# Reading the interface between a minibinder and an ACT domain protein

The starting design is a 64-residue minibinder that lays three strands and their neighboring loops against an ACT domain-containing protein from Planctomycetota.

Target sequence: MSHFLFDKQLSVVLENLPGTLAEVCSSLADAGVNIIALSIADMCDTGELRVVVSNWKRAKAILEERGYDVLESEVIVAEMMNEPGALADIAQRLAKNRVNVEYVYCSASTREGTRQGEVMAVIKVSDTARALDVLNK

Starting design: GLKEISREEVKKLAKNNEELRKYLEKLRKDKDAEFYTIPSPEPNSVIVFVLSEYGSENYVVKLN

This is the structural model for those sequences.
């Protein structure tokens, strides 16, 4: 059975230079912040690191102190069994209700309490509240 | 829809959910914790989302 959580994602603007991702990841680790899931979107001269973490306010504060541009946004974290059709069902339900999926990225189940064989999908949508209403019916 | 609620409000809801009550006690030092609700498909219930230093959790909480 799938579970749908509300969470915050941090978007960090990185220069496309060697070591910038490593510096961000090290900064979070030094602060005791776990990375739950991440994705990088490449944009010309920069990259956008998208990250869901164990303590988003602390992570944002630390990265801003280190000089990074950090934005927060609302995301859905879907925990589901890694089976055919799991993500397709979510996508179909959102489409039927006119909720646009802007992007999705997945992570192996690394969160405390996640059962073996589960995966997490971080889903960025056009209307988070509406998506949660739809998915929790 | 999704509605942000105060710590006082979620404590009132937690009177009806022992797991949530215990979790809020764990979070007493986390001043930055955030709480949200949406309607639940279960009758007379809400879903409570808790965002804290320990990540995101949810609870189905029966009203009154």
């Amino acid at each position: 059975m799938s579970h749908f959580l509300f969470d915050k994602q941090l978007s960090v603007v990185l220069e496309n230079l060697p070591g910038t991702l490593a510096e961000v990841c090290s900064s979070l680790a030094d602060a005791g912040v776990n990375i739950i899931a991440l994705s990088i979107a490449d944009m010309c001269d920069t990259g956008e690191l998208r990250v869901v973490v164990s303590n988003w306010k602390r992570a944002k504060a630390i990265l801003e102190e280190r000089g990074y541009d950090v934005l927060e946004s609302e995301v859905i974290v879907a925990e589901m069994m890694n089976e055919p059709g799991a993500l397709a069902d979510i996508a179909q339900r959102l489409a039927k209700n006119r909720v646009n999926v802007e992007y999705v990225y997945c992570s192996a189940s690394t969160r405390e309490g996640t059962r073996q064989g589960e995966v997490m999908a971080v889903i960025k949508v056009s209307d988070t509240a509406r998506a949660l209403d739809v998915l929790n019916k | 829809g999704l509605k942000e609620i105060s710590r006082e409000e979620v404590k009132k809801l937690a009177k009806n959910n022992e797991e949530l009550r215990k979790y809020l006690e764990k979070l007493r030092k986390d001043k930055d914790a955030e709480f949200y609700t949406i309607p639940s498909p279960e009758p007379n219930s809400v879903i409570v989302f808790v965002l804290s230093e320990y990540g995101s959790e949810n609870y189905v909480v029966k009203l009154n």

Binder Tyr36, Phe49 and Leu51 gather around target Phe6. Binder Ile38 rests on the target helix bearing Leu132, while binder Asp32 and Glu34 meet target Lys57.

All structures and effects on binding here are computed by a model, not measured. Each variant adds mutations to the parent sequence, the best binder so far, and the contact partners named are always target residues.

## The Leu132 helix and the Phe6 strand

What does D32Y + I38F do? Binder Asp32 makes a backbone hydrogen bond with Lys57, and Ile38 touches Leu132 and Asn136.

Result: The variant outperforms the start in silico and becomes the parent sequence. Tyr32 lies against Asn55 and Arg58, and Phe38 covers Ala129, Leu132 and Asp133. Both rings probably bury more surface, though their effects cannot be separated.

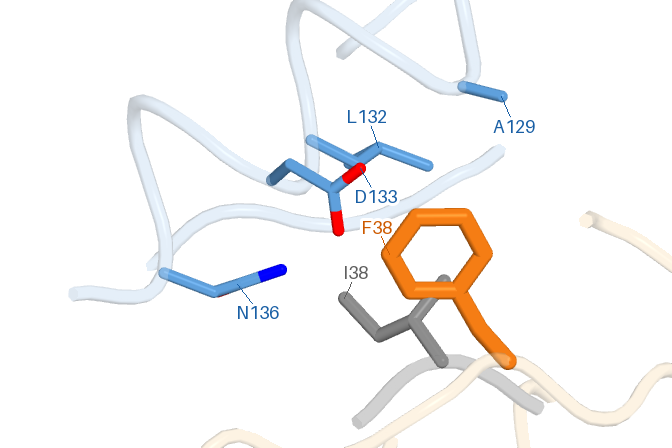
I38F beside target Ala129, Leu132, Asp133 and Asn136, with the old side chain gray, the new one orange and target residues blue. The close-ups each come from a single predicted structure, whose polar contacts are dashed; the text follows the consensus of the predictions, so the two can differ.

How does L2I + F49Y + E53M fare? Binder Leu2 touches Phe6, Phe49 sits among Leu5, Phe6 and Leu132, and Glu53 grazes Ser54 and Asn55.

Result: It is predicted to weaken binding, and the binder cannot be placed reliably. A hydroxyl in the greasy patch around position 49 is one possible cause.

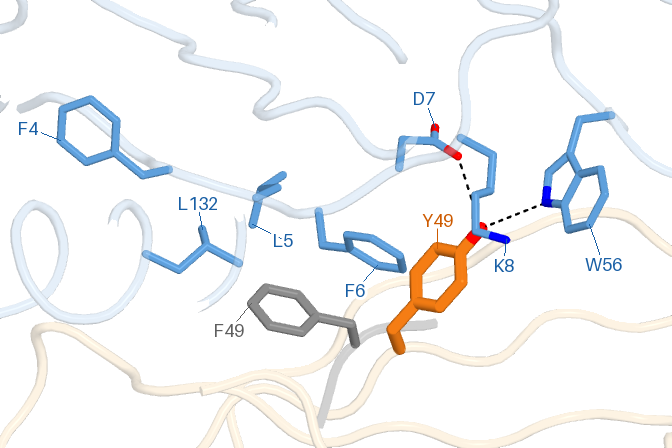
F49Y near target Leu5, Phe6 and Leu132.

What about F49Y + S56L + N58I? Alongside Phe49's hydrophobic contacts, binder Ser56 and Asn58 hydrogen-bond to the backbone of Phe6 and Phe4, respectively.

Result: This is computed to be very unfavorable, with no dependable bound structure. Leucine and isoleucine side chains cannot make those hydrogen bonds, which may add to any cost of Tyr49.

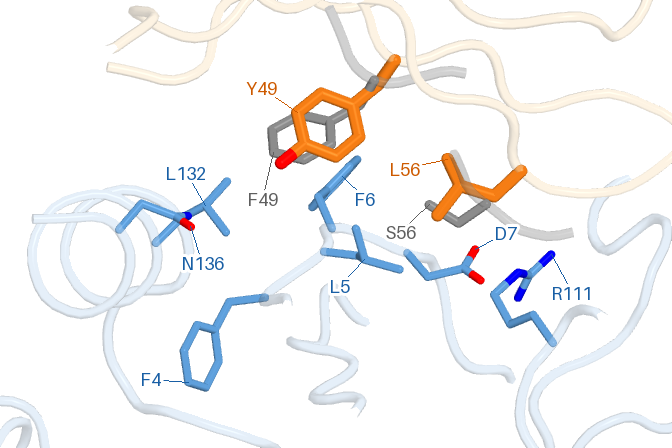
F49Y + S56L with target Leu5, Phe6, Asp7 and Leu132.

What follows from E4D + Y32F + F38K? Binder Glu4 brushes Lys57, Tyr32 meets Asn55 and Arg58, and Phe38 covers the Leu132 helix.

Result: The variant underperforms in silico. Lys38 gains a salt bridge to Asp133 but leaves Leu132, Phe32 loses Arg58, and Asp4 has no lasting partner. The charge pair seems not to repay the lost packing.

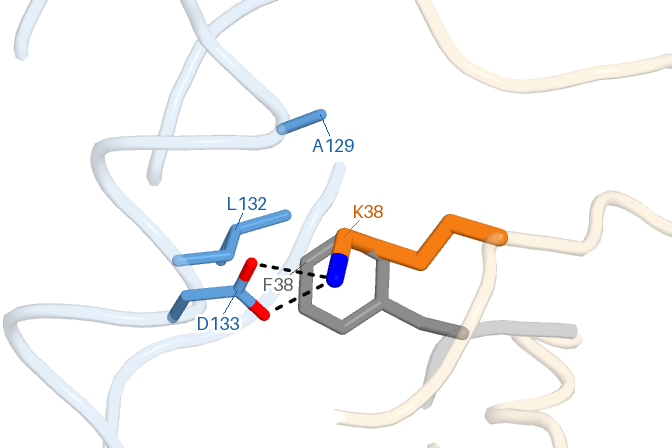
F38K beside target Ala129, Leu132 and Asp133.

And F38K + E57R, replacing the same helix-covering ring along with binder Glu57, which only skims Leu5?

Result: Binding is predicted to weaken greatly, and the binder's position is uncertain. Beyond the lost ring, Arg57 might be repelled by target Arg111, which paired with Glu57 in the starting design.

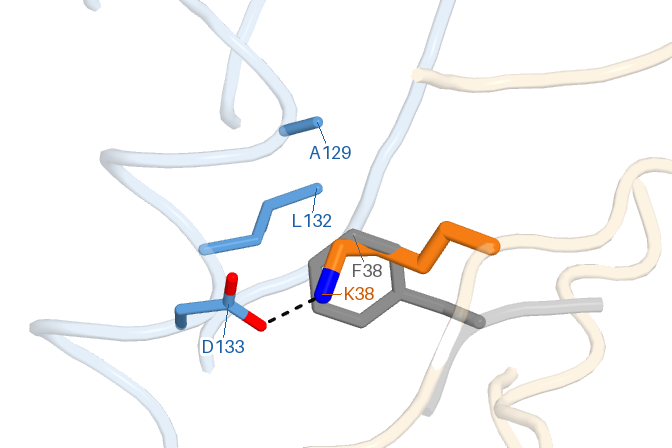
F38K with target Ala129, Leu132 and Asp133.

How does L2I + E34D + E53M compare? Binder Leu2 touches only Phe6, Glu34 hydrogen-bonds to Trp56 and pairs with Lys57, and Glu53 grazes Ser54 and Asn55.

Result: It outperforms the parent sequence by a wide margin in silico and replaces it. Ile2 reaches Phe6, Thr128, Ala129 and Leu132. Asp34 keeps the glutamate's contacts, Met53 stays peripheral, and binder Glu4 gains a salt bridge to Lys57. A closer fit may explain the gain, though no mutation is isolated.

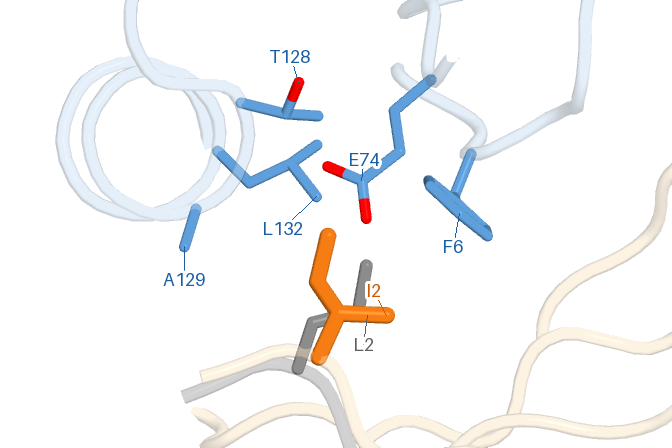
L2I among target Phe6, Thr128, Ala129 and Leu132.

What happens with P41E + F49Y? Binder Pro41 rests on Asn136, and Phe49 still spans Leu5, Phe6 and Leu132.

Result: The pair is predicted to be very harmful. Tyr49 and Ile2 both lose Leu132, suggesting that the hydroxyl disturbs the hydrophobic cluster. Glu41 pairs with Lys137 but also approaches the negative Asp133.

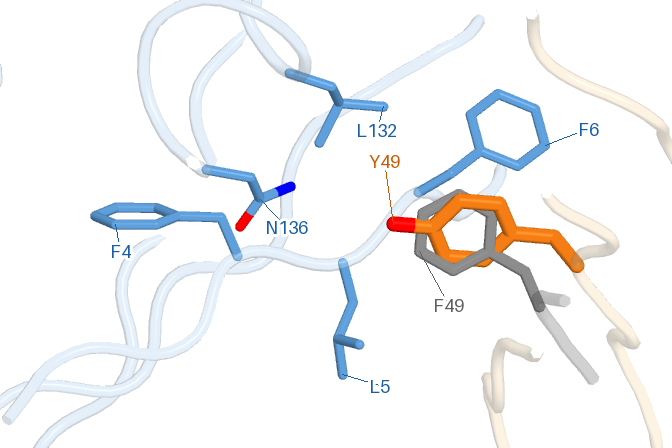
F49Y beside target Leu5, Phe6, Leu132 and Asn136.

Where does Y32D + F38N + N58R lead? Binder Tyr32 now touches Asn55, Lys57 and Arg58, Phe38 covers the Leu132 helix, and Asn58 bonds to the Phe4 backbone.

Result: It is computed to be unfavorable. Asn38 hydrogen-bonds to Asp133, while Asp32 and the new arginine make only glancing contacts. Small polar groups apparently replace the rings poorly.

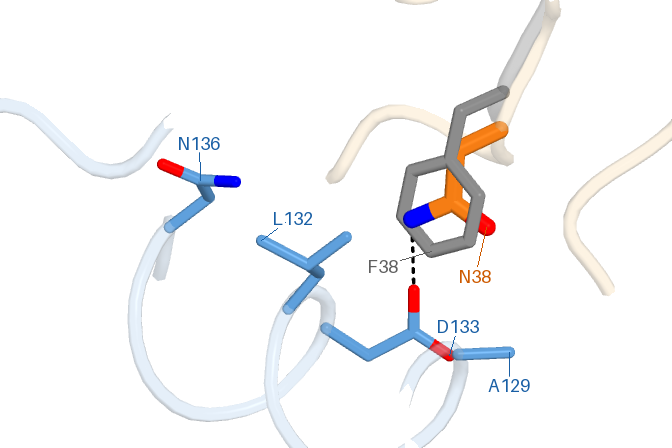
F38N near target Ala129, Leu132, Asp133 and Asn136.

What of K29D + F49Y? Binder Lys29 has no regular partner, whereas Phe49 lies in the cluster around Phe6.

Result: The variant underperforms severely in silico, with no reliable placement. F49Y has now accompanied losses in several combinations, making its hydroxyl the likely culprit.

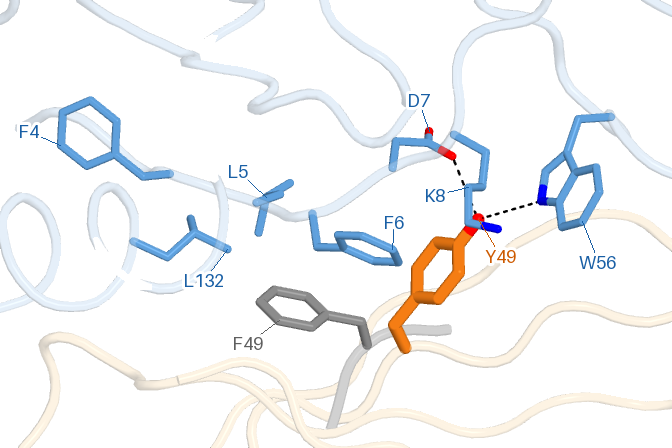
F49Y with target Leu5, Phe6, Trp56 and Leu132.

## The Asn55 loop and the charged rim

What does K26H + D30Q + Y32D do? Binder Lys26 makes no consistent contact, Asp30 hydrogen-bonds to Asn55, and Tyr32 lies across Asn55, Lys57 and Arg58.

Result: Predicted binding weakens sharply, and no clear binding mode emerges. Changing both Asn55 partners together may release this binder loop.

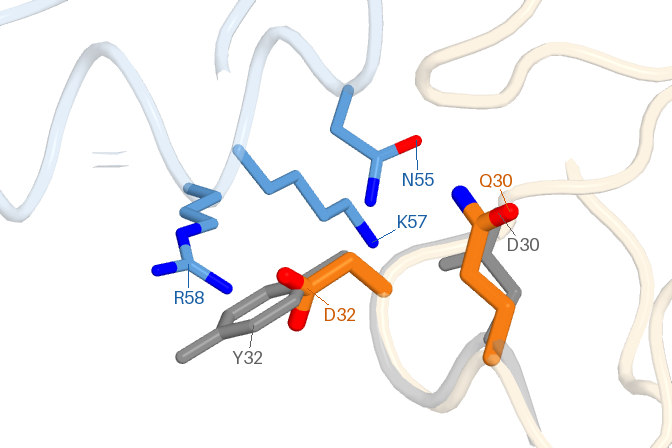
D30Q + Y32D overlaid on the parent's pose, near target Asn55, Lys57 and Arg58.

How about P41E + G55R + N58S? Binder Pro41 touches Asn136, Gly55 just reaches Ile36 and Ser54, and Asn58 bonds to the Phe4 backbone.

Result: The set is predicted to strengthen binding and is carried forward. Arg55 forms a salt bridge with Glu79 and lies against Arg111 despite their like charges, while Glu41 touches Lys137. These gains perhaps outweigh the hydrogen bond lost at Ser58 and the salt bridge lost at Asp34.

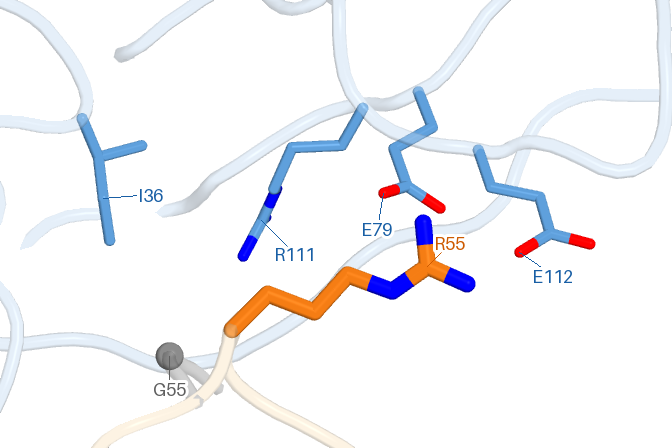
G55R with target Ile36, Glu79, Arg111 and Glu112.

What comes of D30Q + Y32E + D34N? Binder Asp30 bonds to Asn55, Tyr32 touches Asn55 and Arg58, and Asp34 bonds to Trp56.

Result: This is computed to be strongly unfavorable. Glu32 bonds to Asn55 and pairs with Arg58, but Gln30 and Asn34 lose their hydrogen bonds, and binder Ser52 loses its backbone bond to Asn55. The original network seems worth more than the new salt bridge.

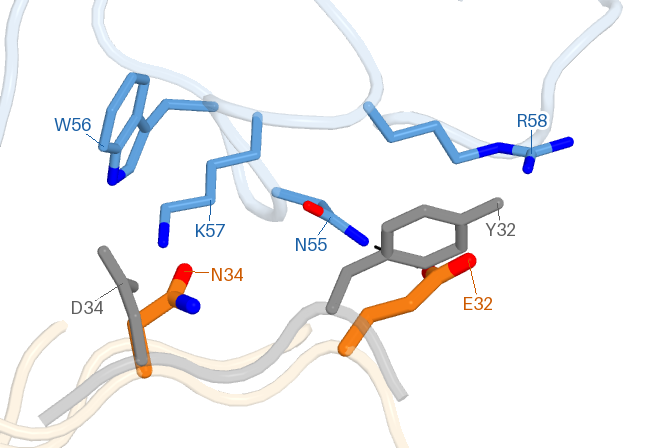
Y32E + D34N beside target Asn55, Trp56, Lys57 and Arg58.

How does M53D + Y54K + E57K fare? Binder Met53 makes a backbone hydrogen bond with Asn55, Tyr54 has no stable partner, and Glu57 skims Leu5.

Result: It is predicted to be harmful, although binder Lys57 and Arg55 both pair with Glu112. Asp53 loses the Asn55 bond, but the contacts do not clearly explain the outcome.

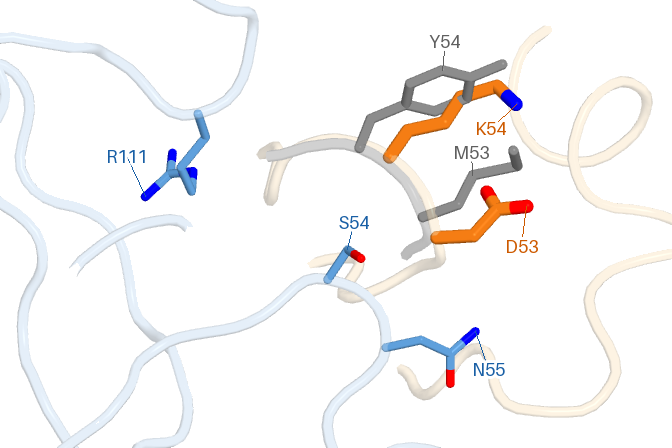
M53D + Y54K near target Ser54, Asn55 and Arg111.

And E4Q + Y32D + D34E? Binder Glu4 pairs with Lys57, Tyr32 covers Asn55 and Arg58, and Asp34 engages Trp56 and Lys57.

Result: The variant underperforms heavily in silico. Gln4 lets go of Lys57 as Glu34 pairs with it. Asp32 bonds to Asn55, but binder Asp30 and Ser52 stop doing so, hinting that the tyrosine helps organize this region.

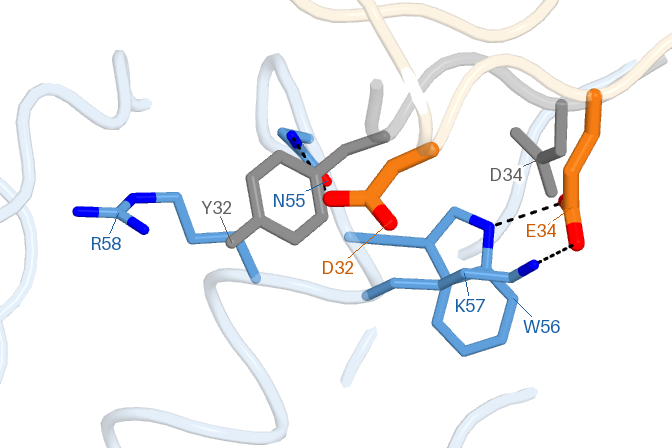
Y32D + D34E with target Asn55, Trp56, Lys57 and Arg58.

## The strand from Leu5 to Lys8

What does I2Y + I47T + S56N bring? Binder Ile2 sits between Phe6 and the Leu132 helix, Ile47 brushes Asn136, and Ser56 bonds to the Phe6 backbone.

Result: Binding is predicted to weaken markedly. Tyr2 keeps Phe6 but trades the helix for Glu74, Asn56 bonds to Asp7 instead, and Thr47 loses touch. The larger side chains at 2 and 56 probably fit their sites poorly.

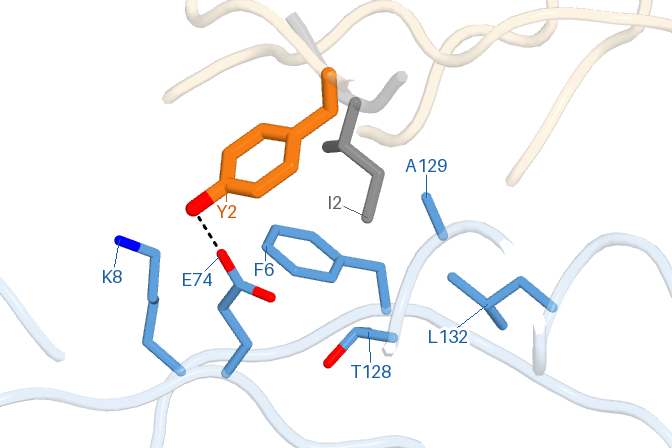
I2Y near target Phe6, Glu74, Thr128, Ala129 and Leu132.

What happens with Y32R + L51K + S58Y? Binder Tyr32 meets Asn55 and Arg58, Leu51 lies along Phe6, Asp7 and Lys8, and Ser58 grazes His3 and Leu5.

Result: The combination is computed to be highly unfavorable, leaving the bound arrangement unresolved. New positive charges near target Arg58 and Lys8 could be repelled.

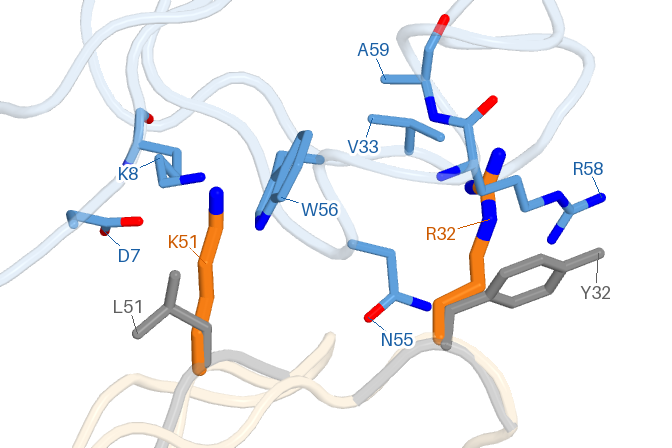
Y32R + L51K overlaid on the parent's pose, near target Asp7, Lys8, Asn55 and Arg58.

How does D30H + Y32W + S56L compare? Binder Asp30 and Tyr32 both engage Asn55, and Ser56 bonds to the Phe6 backbone.

Result: It is predicted to be very harmful, and no trustworthy complex emerges. Added bulk and lost hydrogen bonds are plausible causes.

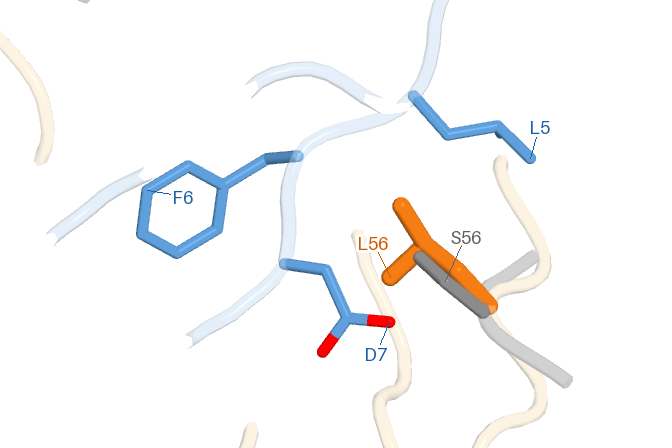
S56L overlaid on the parent's pose, beside target Leu5, Phe6 and Asp7.

## The whole interface

The best design carries L2I + D32Y + E34D + I38F + P41E + E53M + G55R + N58S. It far outperforms the start in silico, and its interface is modelled with confidence.

Final design: GIKEISREEVKKLAKNNEELRKYLEKLRKDKYADFYTFPSEEPNSVIVFVLSMYRSESYVVKLN

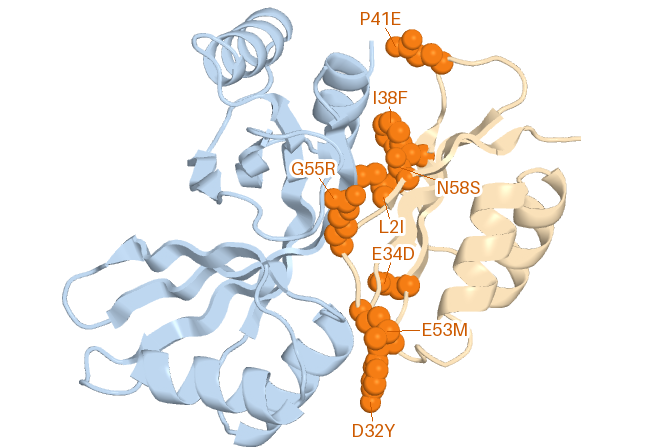
The final complex, with the target pale blue, the binder pale orange and side chains that differ from the start as orange spheres.

The predictions favor a hydrophobic center over target Phe6 and Leu132: a branched aliphatic residue at binder position 2, phenylalanine at 38 and 49, and Leu51 beside the unvaried Tyr36. Around target Asn55 to Arg58, they favor binder Tyr32 supported by the acidic Glu4, Asp30 and Asp34. At the edges, they favor a small hydrogen-bonding serine at 56 and accommodate Arg55 reaching toward target Glu79.

Because the mutations come in groups, each preference is an inference. Taken together, the predictions argue against a hydroxyl at binder position 49, polar replacements at 38, larger side chains at 56 and replacing Tyr32. They also disfavor gaining a salt bridge at the expense of hydrophobic packing or the hydrogen bonds around target Asn55.